Designing a minibinder against a GNAT family N-acetyltransferase from Catenulispora

Target sequence: MDPHSAATESIVSLTPSELVGLREELIAVAAEAFSAPPWNEGPDDAAGLVDGMLGKVERRDFTAVAAFDDGRLAGFAYGHTGSTTAGLHPGPLAPAEAFEVIELAVATAYQGRGIGRMLHNALIAHAPSPRMLLTHHEAPARGAYARWGWTEVASVTTLSGHERVLMQKA

Starting binder sequence: SISLLFELVKFVIKQLAKLAKKPDPETEKKLKEKAKEIRKIAAEISKENPDFSDDQVVEKLMKKLKA

Predicted complex (target, then binder):
């Protein structure tokens, strides 16, 4: 068990200016993290994903956290309060808004070391309740989120016709 | 998890690419350049409208692309 082995790794919050300065490093991490199944995202997609994040820095409760290992970016996560996932909630108790966990990515070389959980915990520490996210039915993260206390709400169909798992954490 | 906005914008780009039908290599290069422009517009809309849901960003994106 290695719950606190972070002597060479640090989790920090990033400002919007720091995110802009790390653009190329963030793209590299996203390209590694999402190139494999079930995502199968190509290298050109990673720039679009990161630029989408940079377009959201003014959103309410926007929070970005990163893991560094001796100055090297190992992973990142971000979220903000919004109505996208709440609008997909099918039940009568759907909230009007939720803190949305948008991205959580760990570079391949750093996977399997608990960094994903550390990023998640750091991001959630800043998050108001309720929290919501979308993930892929086949993504390993689905099981990880369940172990971290997330509850599956529903399988939902997005505007693009894809089915995703909607999860919530109080 | 992964951004719904990213997936929806990718879907919009794919729908527009279908209009080209049988693309040759030069047409594919032009489509990639257009895709970069579309993602930039989506990011600008998202930044300008911090209260928008991802669906609302995409709706406004579609209106700009039709104009």
């Amino acid at each position: 068990m290695d719950p606190h082995s972070a002597a060479t790794e640090s989790i920090v919050s990033l400002t919007p200016s720091e995110l802009v300065g790390l653009r190329e490093e963030l793209i590299a991490v996203a390209a590694e993290a999402f190139s494999a199944p079930p995502w199968n995202e190509g290298p050109d997609d990673a720039a679009g994903l990161v630029d989408g994040m940079l377009g959201k820095v003014e959103r309410r409760d926007f929070t970005a956290v990163a893991a560094f290992d001796d100055g090297r970016l190992a992973g990142f996560a971000y979220g903000h309060t919004g109505s996208t996932t709440a609008g997909l909630h099918p039940g009568p108790l759907a909230p009007a808004e939720a803190f949305e966990v948008i991205e959580l990515a760990v570079a391949t070389a750093y996977q399997g070391r608990g960094i994903g959980r550390m990023l998640h915990n750091a991001l959630i520490a800043h998050a108001p309740s309720p929290r919501m996210l979308l993930t892929h039915h086949e993504a390993p993260a689905r099981g990880a989120y369940a172990r971290w206390g997330w509850t599956e709400v529903a399988s939902v169909t997005t505007l693009s016709g894809h089915e995703r798992v909607l999860m919530q954490k109080a | 998890s992964i951004s719904l906005l990213f997936e929806l914008v990718k879907f919009v780009i794919k729908q527009l690419a279908k209009l080209a039908k049988k693309p040759d290599p030069e047409t594919e290069k032009k489509l990639k350049e257009k895709a970069k422009e579309i993602r930039k517009i989506a990011a600008e809309i998202s930044k300008e409208n911090p209260d928008f849901s991802d669906d609302q960003v995409v709706e406004k994106l579609m209106k700009k692309l039709k104009a």

All structures here are computed, and each mutation's effect is inferred from how a model scores the predicted interface, not from measurement.

Round 1. S1T alters the binder's N-terminal residue, which hydrogen-bonds to the backbone of target V101 and I102, lies against L133 and Y145, and bonds to Y145 through its own backbone. The variant scores below the starting design. Threonine still touches L133 and Y145 but makes none of those hydrogen bonds. Its extra methyl, branching close to the main chain, may disturb their geometry.

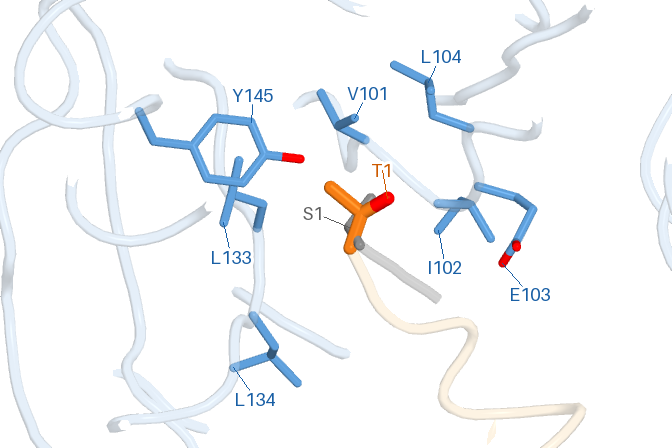
S1T near target V101, I102, L133 and Y145, with the old side chain gray, the new one orange and target residues blue. Only one of the repeated predictions is pictured each time, with dashes for its possible hydrogen bonds; the text follows the consensus of the predictions, so the two can differ.

Round 2. P50T replaces a proline in the loop between binder helices 2 and 3, where it rests on target R59. The result is far inferior by the score, and the model cannot place the binder reliably. Proline restricts the backbone, so it may hold the loop in a shape that meets R59.

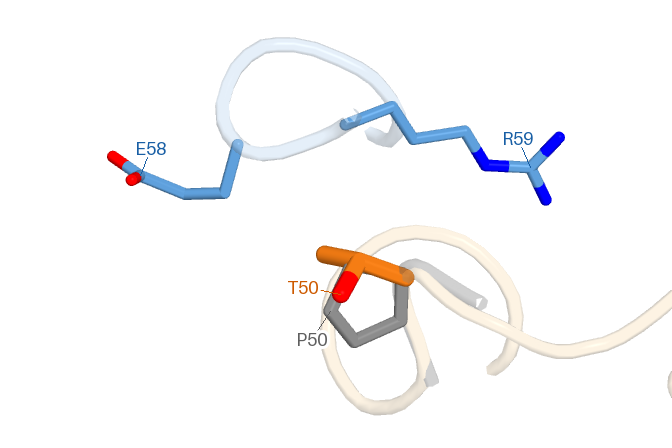
P50T beside target E58 and R59.

Round 3. L4Y changes a leucine in binder helix 1 that contacts target L134 and T158. This mutation is predicted to improve binding, and the variant becomes the working design. Tyrosine keeps both contacts, reaches T84 and L88, and hydrogen-bonds to the backbone of L159. The ring probably fills space that leucine leaves empty, while the hydroxyl finds a polar partner.

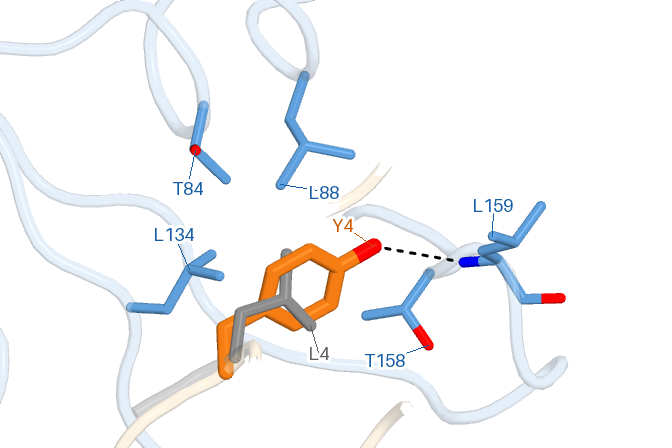
L4Y among target T84, L88, L134, T158 and L159.

Round 4. V57K acts on a valine in binder helix 3 that only grazes target R59. The variant scores far below the working design and has no dependable binding pose. So light a contact explains little, but a positive charge near R59, or disturbed packing within the binder, could be responsible.

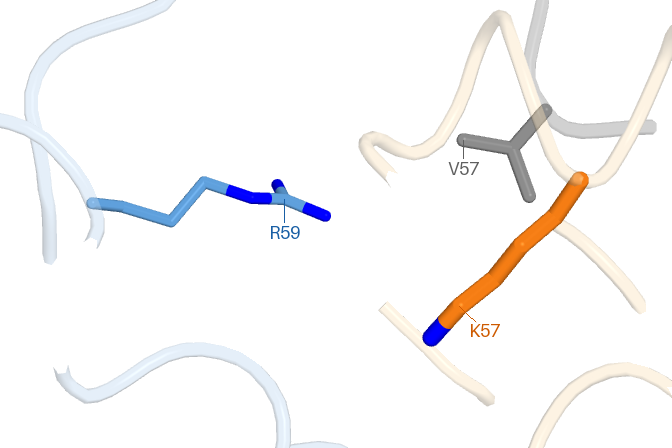
V57K near target R59.

Round 5. F11G removes a ring in binder helix 1 that lies on target S160. The change is predicted to impair binding severely. Glycine makes no lasting contact with the target, and binder S1 loses its backbone hydrogen bond with target L104. Both the missing surface and glycine's tendency to loosen helices are plausible causes.

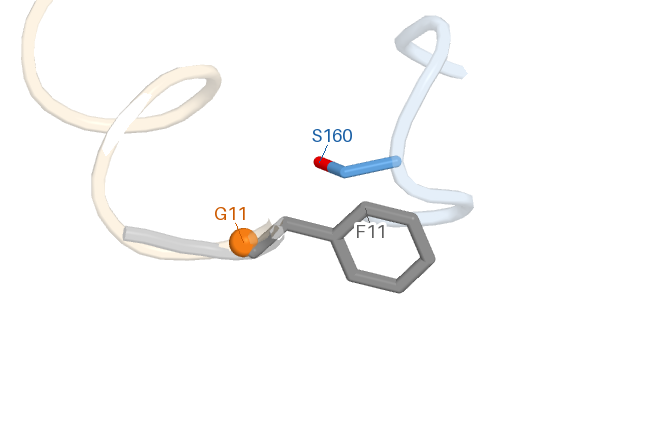
F11G next to target S160.

Round 6. I2E substitutes the binder isoleucine nestled against target F34, W39, E41 and L49. By the score, this variant is greatly inferior. The glutamate sits near the like charge of E41, and new hydrogen bonds from binder S3 and E7 do not compensate. This largely hydrophobic site, bordered by an acid, appears ill suited to a negative charge.

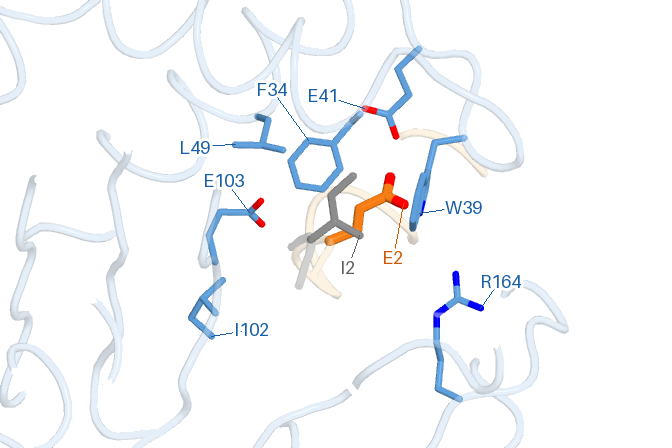
I2E among target F34, W39, E41 and L49.

Round 7. S1W returns to the binder's first serine, which in the working design hydrogen-bonds to the backbone of target L104 and L134. The variant scores lower. Tryptophan contacts L104, A141, Y145 and W148, but both hydrogen bonds disappear. The bulky ring seems to gain surface at the cost of seating the main chain.

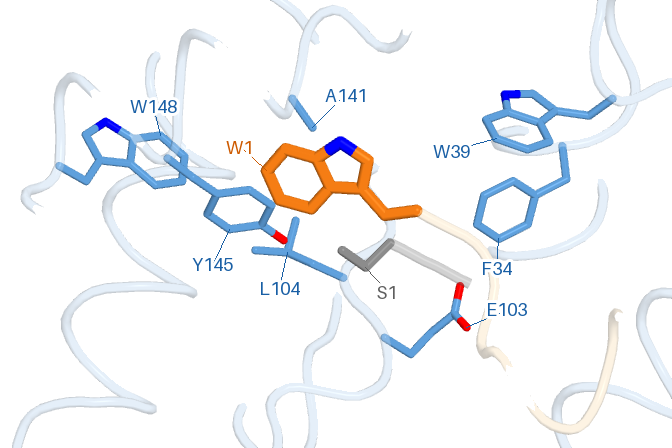
S1W near target L104, A141, Y145 and W148.

Round 8. F6L and E7Y alter neighbors in binder helix 1. F6 lies across target E41, D45, G48 and L49, while E7 forms a salt bridge with R164. Together they score far below the working design, and the model finds no convincing placement. Lost packing or a poorly accommodated tyrosine might matter, but the two effects cannot be separated.

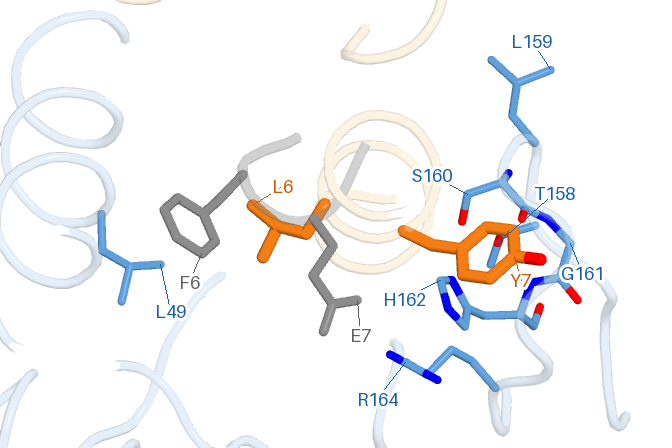
F6L and E7Y, overlaid on the earlier design's pose, with target L49, S160, H162 and R164.

Round 9. F11W and S53T change the binder ring that touches target S160 and a loop serine that touches T84. The pair is superior by the score, and both mutations enter the working design. W11 stays on S160, and T53 contacts S83 as well as T84. Each larger side chain may cover a little more surface, though neither can be credited alone.

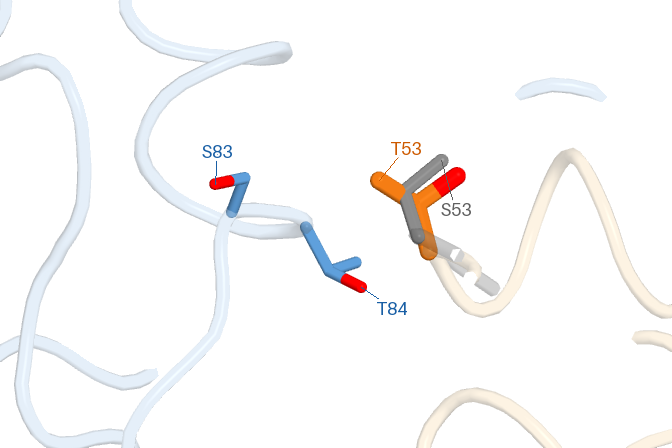
S53T beside target S83 and T84.

Round 10. I2M and F6W are made together. Binder I2 contacts target F34, W39 and L49, and F6 contacts E41, D45, G48 and L49. The score is essentially unchanged, so the working design stays. M2 keeps W39 and shifts toward I102 and Y145, W6 hydrogen-bonds to D45, and binder S1 loses its bond with target L104. Gains and losses may roughly cancel.

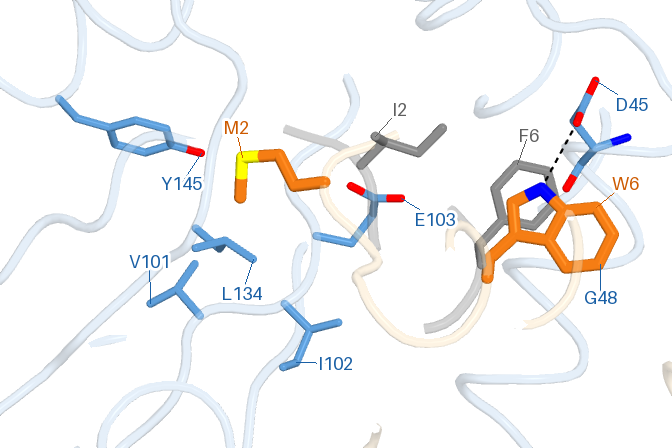
I2M and F6W with target D45, G48, I102, E103 and Y145.

Round 11. S1F replaces the binder serine that now touches target Y145 and pairs backbone to backbone with L104. The mutation is predicted to impair binding. Phenylalanine leans on L104 but gives up the hydrogen bond and the Y145 contact. As with tryptophan, a rigid ring probably displaces the terminus.

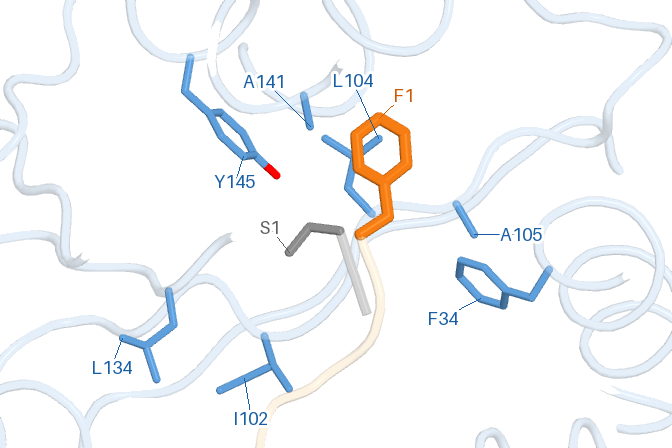
S1F near target L104, A141 and Y145.

Round 12. S1Y and S3W enlarge two binder serines. S1 has its contacts with target L104 and Y145, while S3 just brushes Y78, I102 and E103. This variant scores far below the working design. Y1 makes only glancing contacts, W3 lies on target L49, G52 and I102, and binder I2 loses its contact with L49. Crowding is a likely cause, though each ring's share is unknown.

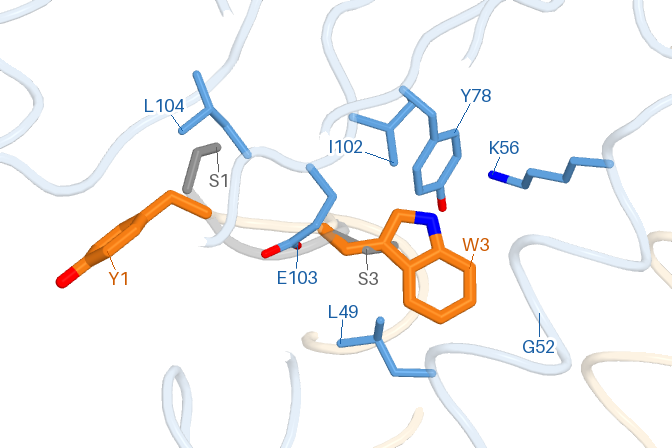
S1Y and S3W with target L49, G52, I102, E103 and L104.

Round 13. S1M again replaces the binder serine that meets target L104 and Y145. The variant scores about level with the working design and is not carried forward. Methionine preserves the backbone bond with L104 and contacts V101, I102, E103, L133 and Y145. A flexible, unbranched chain apparently fits where rings and threonine struggle, although its added contacts bring no clear benefit.

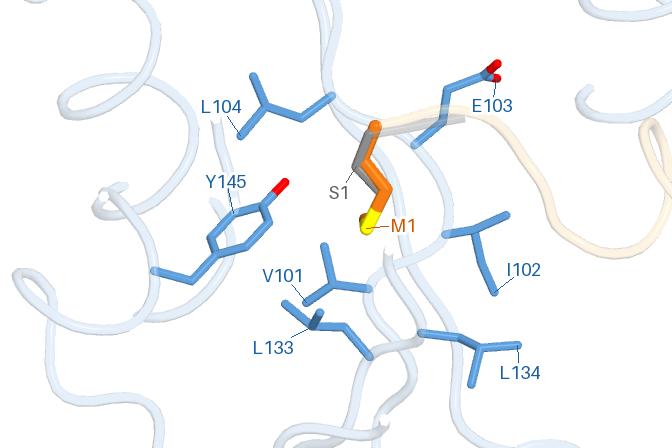
S1M among target V101, I102, E103, L104, L133 and Y145.

Round 14. F6M exchanges the binder phenylalanine spanning target E41, D45, G48 and L49. The variant scores above the working design and takes its place. Methionine leaves the two acids, keeps G48 and L49, and adds G52. Its pliable chain may better follow the target helix where these glycines expose the backbone. The gain comes even though binder E7 loses its salt bridge with target R164.

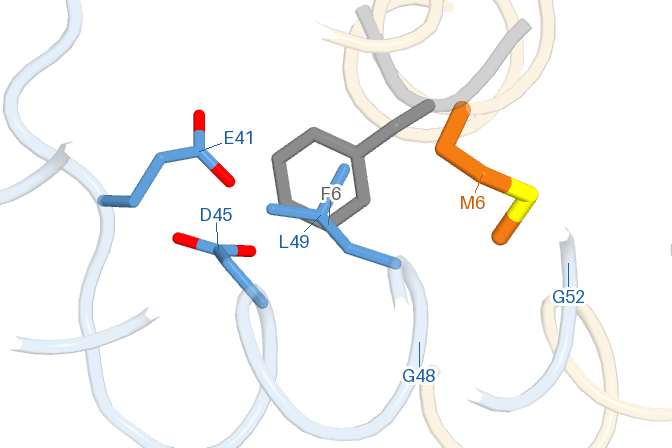
F6M with target E41, D45, G48, L49 and G52.

Round 15. W11F and D54L are combined. Binder W11 rests on target S160, while D54, in helix 3, forms a salt bridge with target K56 and both touches and hydrogen-bonds to T84. Predicted binding is greatly impaired, with no trustworthy pose. Earlier designs tolerate F11, so suspicion falls on the lost charge at position 54, but this round does not isolate it.

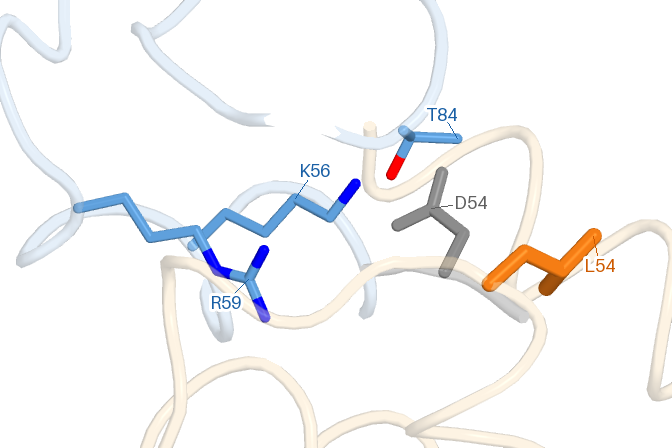
D54L, overlaid on the earlier design's pose, near target K56, R59 and T84.

Round 16. P50M and D55M replace the binder's loop proline, now barely in contact with target R59, and a helix 3 aspartate that touches target L159. The pair is far inferior by the score, and the binder's position becomes uncertain. Losing the proline may again unsettle the loop, as suggested for P50T, but D55M could also contribute.

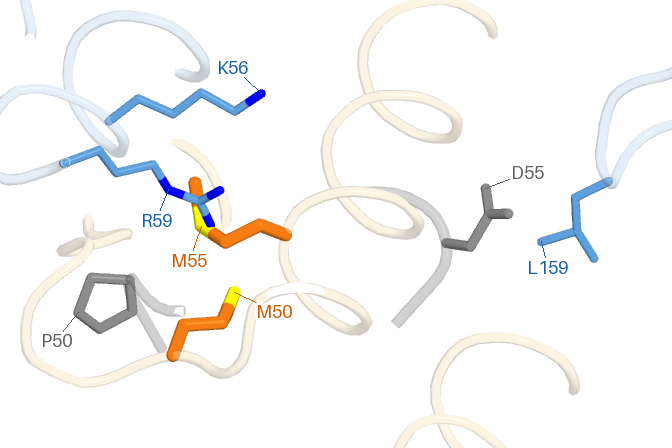
P50M and D55M, overlaid on the earlier design's pose, with target K56, R59 and L159.

The best design overall comes from round 14 and carries L4Y, F6M, F11W and S53T. It scores far above the starting design, and its interface is predicted with confidence.

Final binder sequence: SISYLMELVKWVIKQLAKLAKKPDPETEKKLKEKAKEIRKIAAEISKENPDFTDDQVVEKLMKKLKA

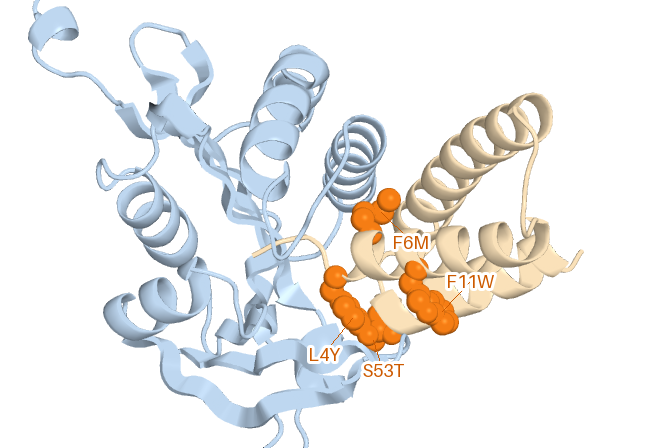
The final complex, with the target pale blue, the binder pale orange and side chains that differ from the start as orange spheres.

The predictions favor a binder whose N-terminus and first helix carry much of the interface. Position 1 suits an unbranched residue, serine or methionine, that lets its backbone pair with target L104. Position 2 wants a hydrophobic side chain near target F34, W39 and L49. Tyrosine at position 4 combines packing with a hydrogen bond to target L159, methionine at 6 fits along target G48, L49 and G52, and an aromatic ring at 11 covers target S160.

Around this region, the best design pairs binder K10 with target E41 and D45, binder R39 with target D45, and binder D54 with target K56, though none of these salt bridges is tested alone. Binder S46, N49 and F52 hydrogen-bond to target R59, and the predictions favor keeping P50 in the loop among them. They disfavor rings or threonine at position 1, glutamate at 2, glycine at 11 and lysine at 57.